The target was a C2 domain-containing protein from Mesangiospermae.

Target sequence: MPQGTLQVLLISAKGLENTDCIKGMDPYVVLICRSQEQRSSVASGQGSEPKWNENFIFTITEGVTELILKIMDKDPIAHDFVGEATVPLKPLFLGGNIPPTAYRVVKEEKYKGEIKVALTFTPAQGGRSR

Starting minibinder: QYDSAAEVDEVMRIARQQYPQIERQLKARGHSDAETQRIVADMRSKFLAALQAAKDEAERREQ

Structure prediction before any mutation:
């Protein structure tokens, strides 16, 4: 498994659906890479078509094969789970980048929209392995 | 489904503005200045190339 640094550009989502919410959505994303977790800003008032355009940095270690994008809706009482997208990292390790690509957002095996990200991977420098 | 060329341009502009923050994060994680510069240069090259390719594709679809 390659080691190095993952950059995630979280671009936008669309078609998001939260049937448990009677108010407009305020979506944010929890980005999960194995045990590492980072959170986007809240796209306040943007409903089903949020835009973030935010970069996140992750350290890639042994055993990391996917990035999880967990979409939440901020609510004054309790935050709602909207759905989740899974980004397989193998194509990234082969090609070094993934251009802006939409991934399906799913909750309980139902389509809840799509989320768009772009990724790069920079391998760790093996200075002493000559 | 696809972003317009103008939308990709805006993403490129915003992404370029964030590299100083990325440098600070890498240094805070213990990367040396030289290692930080190498990582950022690689990321910048790859991200901007990928975004440019997406822009070119959007322009072709708009013709």
């Amino acid at each position: 498994m390659p080691q190095g640094t993952l950059q995630v550009l979280l671009i936008s989502a669309k078609g998001l659906e939260n049937t448990d919410c009677i108010k407009g959505m305020d979506p944010y994303v929890v980005l999960i890479c194995r045990s590492q977790e980072q959170r986007s800003s809240v796209a306040s008032g943007q409903g089903s078509e949020p835009k973030w355009n935010e970069n996140f940095i992750f350290t890639i270690t042994e055993g990391v094969t996917e990035l999880i994008l967990k979409i939440m809706d901020k609510d004054p009482i309790a935050h709602d789970f909207v759905g989740e997208a899974t980004v397989p990292l193998k194509p990234l390790f082969l090609g070094g980048n993934i251009p802006p690509t939409a991934y399906r957002v799913v909750k309980e095996e139902k389509y809840k929209g799509e989320i768009k990200v772009a990724l790069t991977f920079t391998p760790a420098q093996g200075g002493r392995s000559r | 489904q696809y972003d317009s060329a103008a939308e990709v341009d805006e993403v490129m502009r915003i992404a370029r503005q964030q590299y100083p923050q990325i440098e600070r994060q890498l240094k805070a994680r213990g990367h040396s200045d030289a290692e930080t510069q190498r990582i950022v240069a690689d990321m910048r090259s790859k991200f901007l190339a990928a975004l440019q390719a997406a822009k070119d594709e959007a322009e072709r679809r708009e013709q």

All structures and binding outcomes described here were predicted by computation, and none was measured.

## Trial 1: D3L

The first change put leucine in place of D3, which lay in the binder's N-terminal loop and formed a salt bridge with target K116. The variant ranked level with the starting design, which remained the parent, the best design so far. L3 packed against target P100 and K116, so nonpolar contact may have offset the lost charge pair.

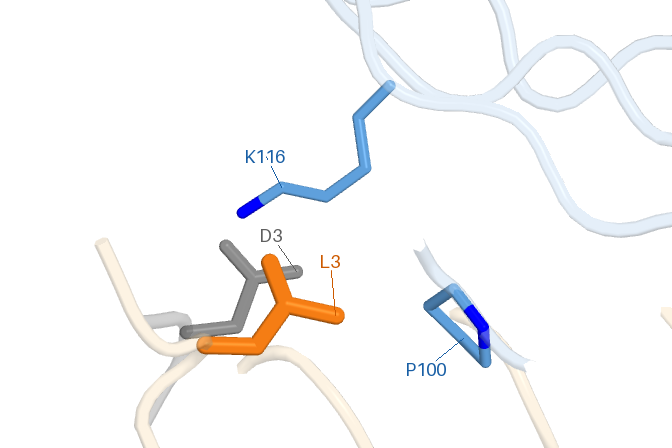
D3L near target P100 and K116, with the old side chain gray, the new one orange and target residues blue. Dashes in these pictures mark polar contacts in a single prediction; a bond that most other predictions lack is treated as absent in the text.

## Trial 2: I39S

In binder helix 2, I39 rested against target T5 and T122 before being changed to serine. Computed binding went down sharply, and the change was dropped. The variant could not be placed on the target with confidence, but serine was probably too small and polar to replace the isoleucine's packing.

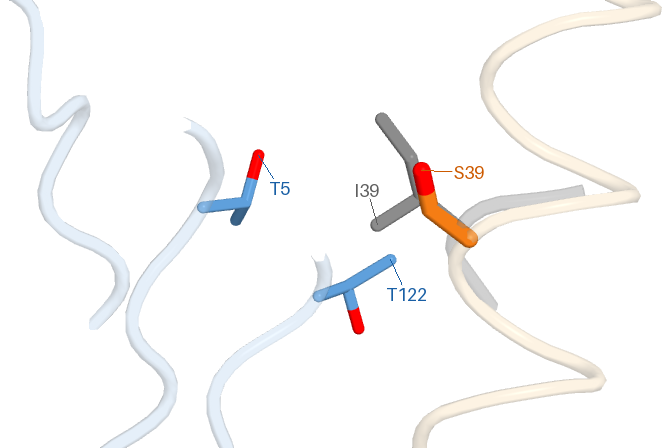
I39S beside target T5 and T122.

## Trial 3: R29L

Leucine replaced R29 of binder helix 1, which lay against target I57 and hydrogen-bonded to its backbone. The change was predicted to be tolerated, and the parent stood. L29 only grazed target I57 and T59, suggesting that the arginine's contacts contributed little.

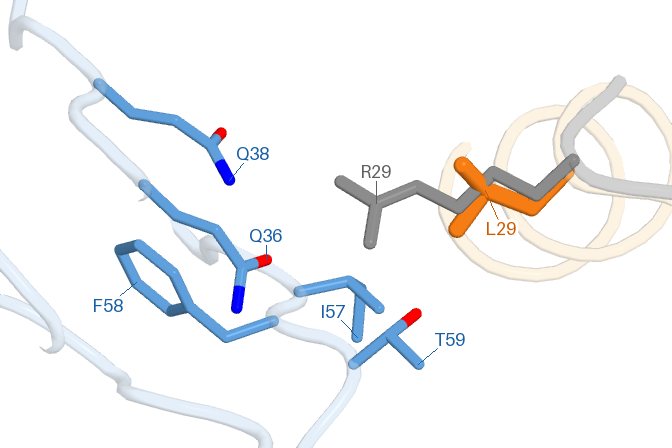
R29L with target Q36, Q38 and I57 to T59.

## Trial 4: Q18I

Binder Q18, in helix 1, hydrogen-bonded to the backbone of target N53 and N55 and to the N55 side chain. An isoleucine variant scored about the same as the parent and was not kept. I18 packed against target N55, perhaps compensating for the missing hydrogen bonds, while binder F47 lost contact with target T120.

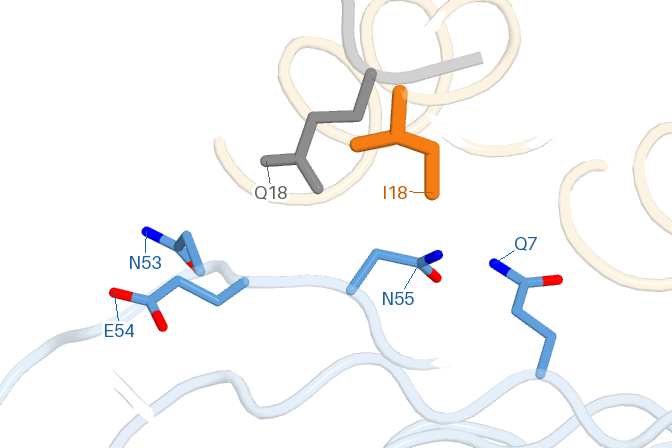
Q18I with target Q7, N53, E54 and N55.

## Trial 5: D42E

Glutamate lengthened D42, a residue of binder helix 2 that touched and hydrogen-bonded to target T122. The variant underperformed in silico and was discarded. E42 scarcely reached target T122 and P123. Binder Q18 also lost its bond to the target N55 backbone, and binder I39 and F47 parted from target T5 and T120, respectively. The longer side chain may have fitted poorly and unsettled the wider interface.

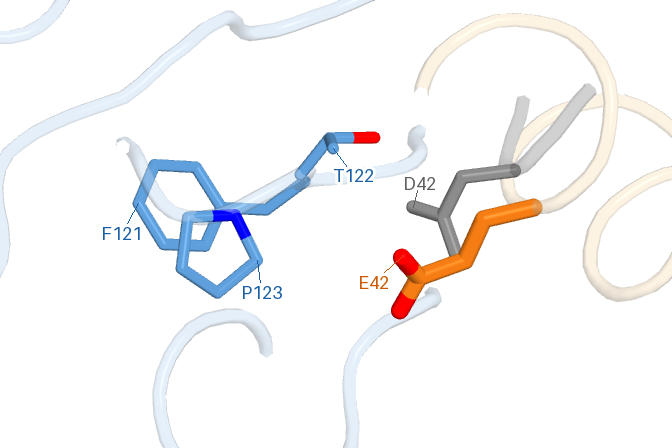
D42E alongside target F121, T122 and P123.

## Trial 6: Y2F

This change removed the hydroxyl from Y2, a binder loop residue with no consistent target contact. The variant ranked higher and became the parent. F2 settled against target I11, P100 and K116. These residues offer a largely hydrocarbon surface, including the lysine's stem, which plausibly suited a ring with no polar group to bury.

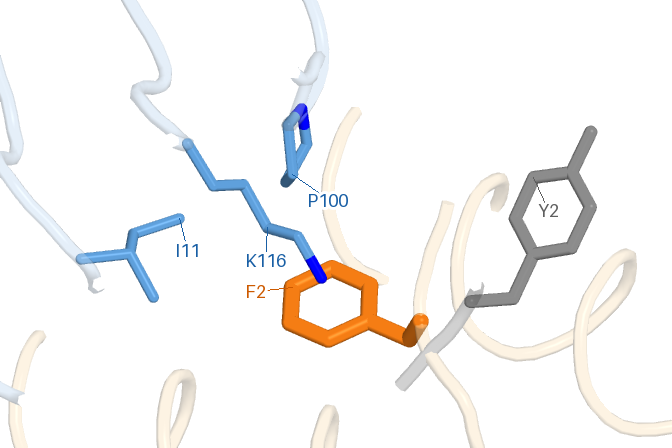
Y2F with target I11, P100 and K116.

## Trial 7: L48D

Aspartate replaced L48, which sat in binder helix 2 without lasting contact with the target. Computed binding went up markedly, making Y2F/L48D the parent. D48 did not engage the target either, although binder A15 gained contact with target L9 and binder K46 left target G96. These small shifts did not explain so large a gain.

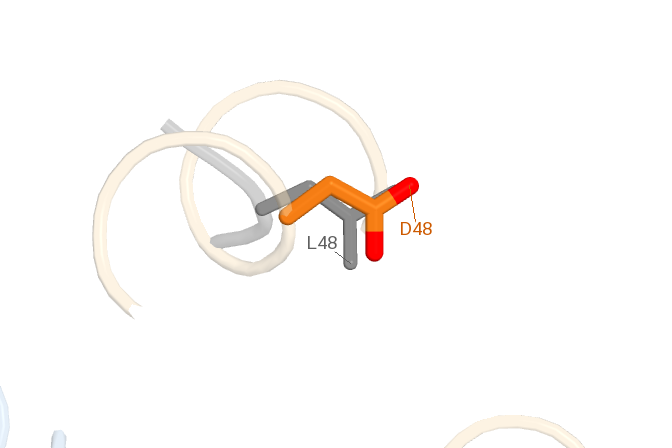
L48D, with no target residue close enough to draw.

## Trial 8: F2D

The binder's loop residue F2, packed against target I11, P100 and K116, was changed to aspartate. This was predicted to be severely damaging, so phenylalanine stayed. D2 made no stable contact, although binder D3 gained a salt bridge to target K116. A short, charged side chain presumably could not cover the nonpolar patch.

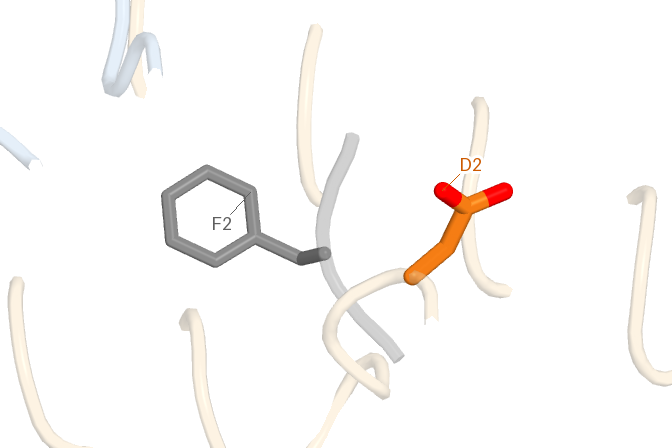
F2D, with the old binder laid onto the new pose and no target residue near enough to draw.

## Trial 9: R29E

Glutamate reversed the charge of binder R29, the helix 1 residue bonded to the backbone of target I57. The variant ranked alongside the parent without replacing it. E29 merely brushed target T59, implying that charge mattered little here.

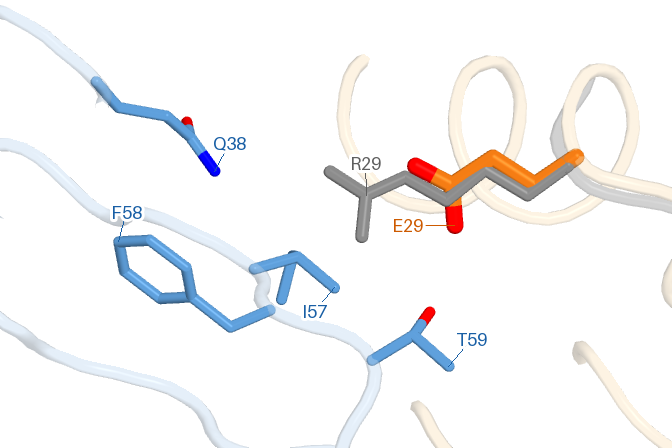
R29E near target Q38, I57, F58 and T59.

## Trial 10: R29G

Glycine removed the side chain with which binder R29 reached target I57. Computed binding was essentially unchanged, and the parent was retained. G29 had no persistent contact. Binder K46 and A54 met target G96 and P100, respectively, while binder F47 lost target A118. Together with the leucine and glutamate variants, this suggested that the arginine was dispensable.

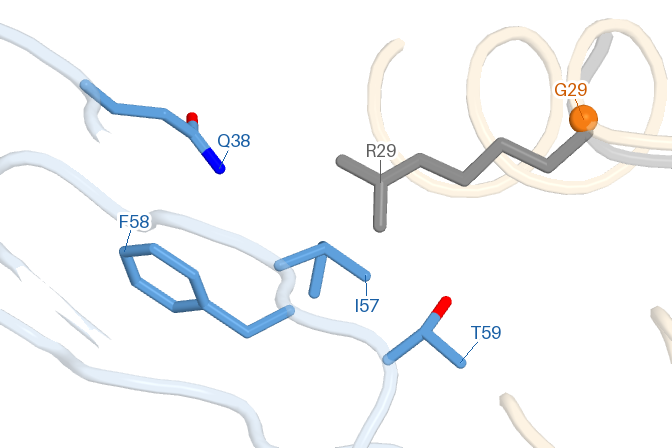
R29G near target Q38, I57, F58 and T59.

## Trial 11: D42S

Binder D42, hydrogen-bonded from helix 2 to target T122, was shortened to serine. The change was predicted to be tolerated but was not carried forward. S42 made only glancing contact with target T122, while binder V11 and M43 gained packing on target N53 and N55, respectively. Losing the hydrogen bond apparently cost less than accommodating glutamate had.

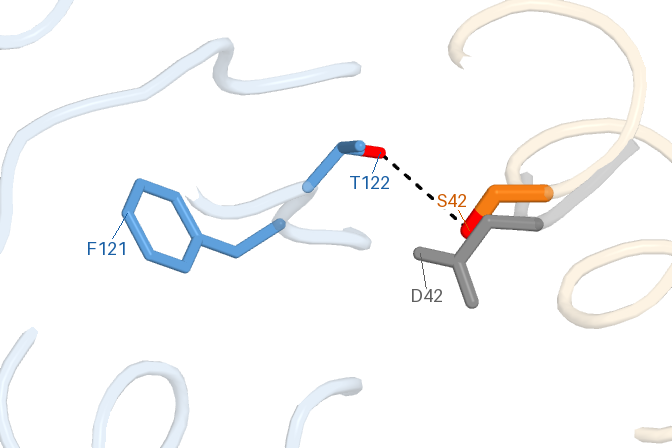
D42S beside target F121 and T122.

## Trial 12: F2Y

Tyrosine restored the hydroxyl to binder F2, whose ring lay on target I11, P100 and K116. The variant scored far below the parent and was set aside. Y2 held no steady contact, and binder A15 and M43 lost target L9 and I57, respectively. The cost of burying a hydroxyl may have kept the ring off the patch, as in the starting design.

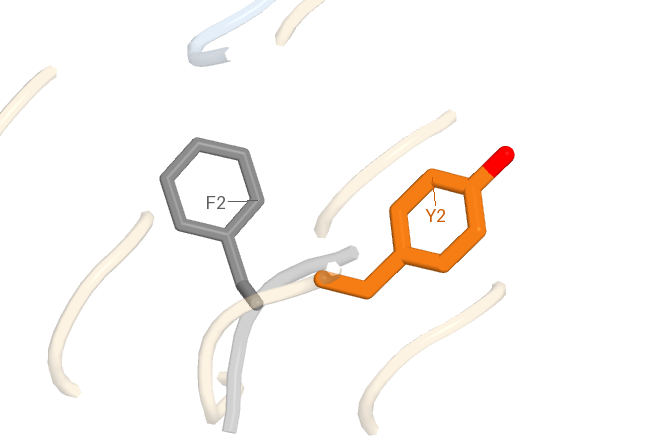
F2Y, with the old binder overlaid on the new pose and no target residue close enough to show.

## Trial 13: F47Y

In binder helix 2, F47 contacted target L9 and A118. Its tyrosine variant performed much like the parent in silico and was not adopted. Y47 kept those contacts, added target L119 and T120, and hydrogen-bonded to target N55 and the backbone of Q7 and L9. Binder M43 traded target I57 for N55, and binder K46 engaged target G96. The new bonds may only have repaid the cost of stripping water from the hydroxyl.

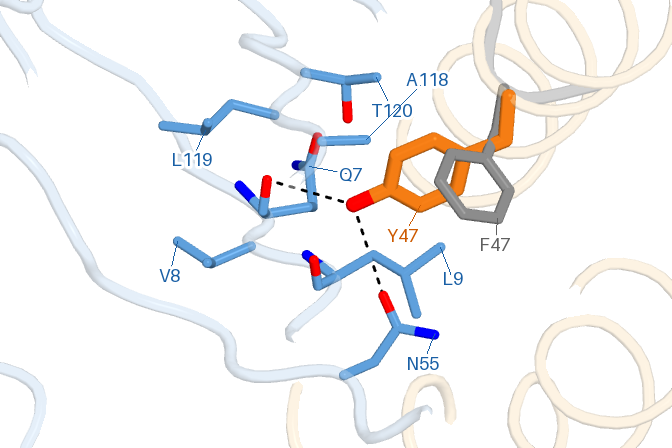
F47Y among target Q7 to L9, N55 and A118 to T120.

## Trial 14: D42V

Valine took the place of binder D42, the helix 2 hydrogen-bond partner of target T122. The variant scored on a par with the parent, which stayed. V42 still packed against target T122. Binder K46 lost its bond to the target F121 backbone, while binder V11, A15 and I39 gained contacts with target N53, N55 and Q7, respectively. Compact size seemed to matter more than charge at this position.

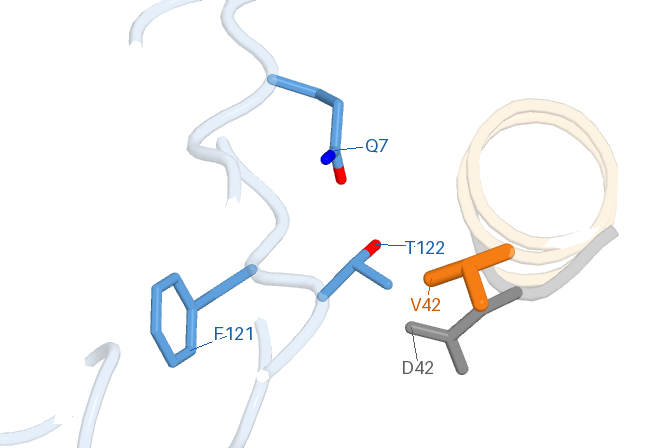
D42V with target Q7, F121 and T122.

## Trial 15: Q18Y

Tyrosine replaced Q18 of binder helix 1, which hydrogen-bonded to target N53 and N55 and touched E54. The variant ranked lower, so glutamine was retained. Y18 lay against target E54 and N55 without those bonds, and binder F2 and V11 lost target K116 and I11, respectively. Since isoleucine had been tolerated, the ring's bulk was a likelier cause than the missing bonds alone.

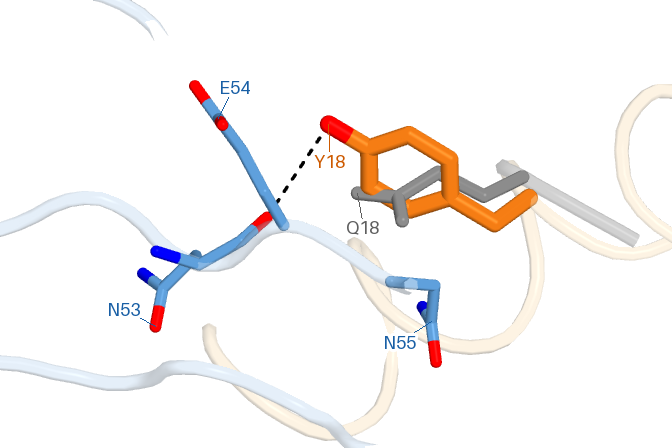
Q18Y against target N53, E54 and N55.

## Trial 16: V11S

Binder V11, which leaned from helix 1 onto target I11, was changed to serine. Computed binding went down, and valine stayed. S11 hydrogen-bonded to target N53, and binder E7 formed a salt bridge with target K51. These polar contacts apparently did not make up for the lost hydrophobic packing.

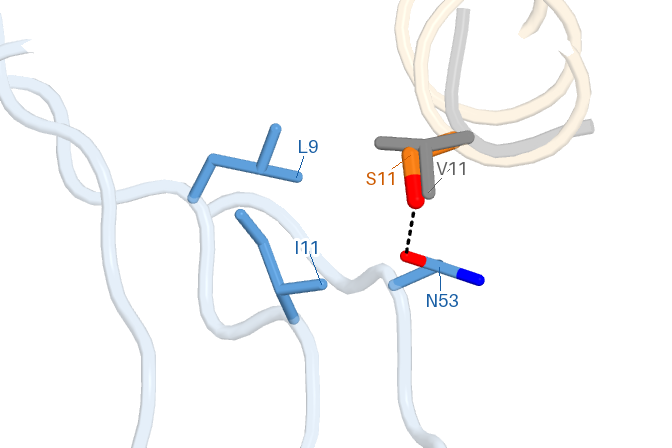
V11S near target L9, I11 and N53.

## Trial 17: A50I

Isoleucine enlarged A50, a residue of binder helix 2 touching target P99. The variant outperformed the parent in silico, and the change was kept. I50 spanned target N97 and P99, and binder K46 also reached N97. The larger nonpolar side chain probably filled space beside this target loop.

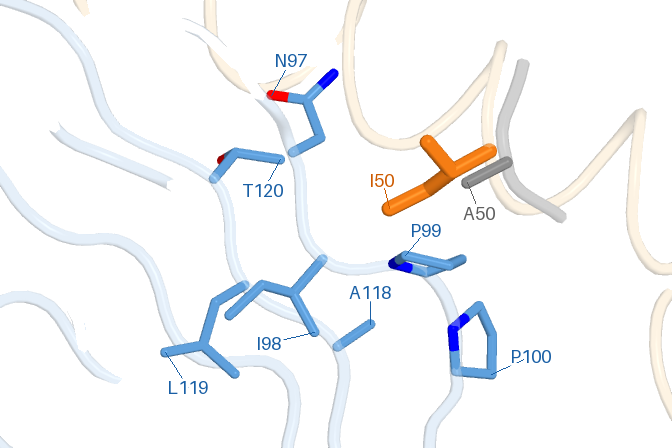
A50I with target N97 to P100 and A118 to T120.

## The final design and the target's preferences

The best design of the series, Y2F/L48D/A50I, ranked far higher than the start and had a confidently predicted interface.

Final sequence: QFDSAAEVDEVMRIARQQYPQIERQLKARGHSDAETQRIVADMRSKFDAILQAAKDEAERREQ

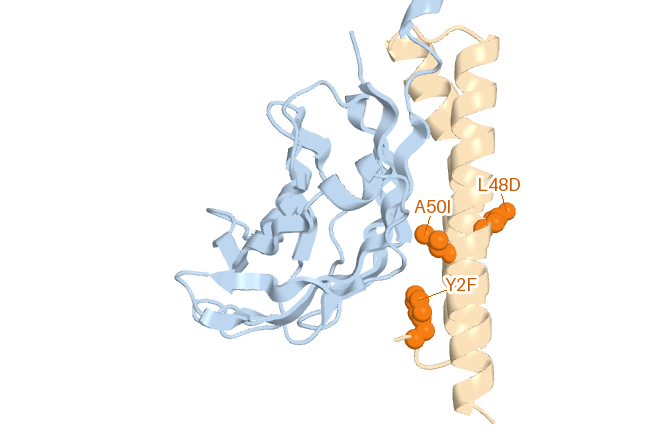
The final complex, with the target pale blue, the binder pale orange and side chains differing from the start as orange spheres.

The predictions favored nonpolar packing across the target's strands and adjoining loop: binder F2 on target I11, P100 and K116, binder I39 on target T5, and binder I50 on target N97 and P99. Valine was preferred to serine at binder position 11, and either phenylalanine or tyrosine at 47 covered target L9 and A118. Aspartate was strongly favored over leucine at 48, despite making no steady contact.

Binder position 18, facing target N53 to N55, accepted glutamine or isoleucine. Position 42 accepted compact aspartate, serine or valine against target T122, and 29 tolerated every residue tried. The predictions disfavored aspartate or tyrosine at binder position 2, serine at 11 or 39, tyrosine at 18 and glutamate at 42. On the whole, they rewarded well-fitted hydrophobic side chains more than added hydrogen bonds or salt bridges.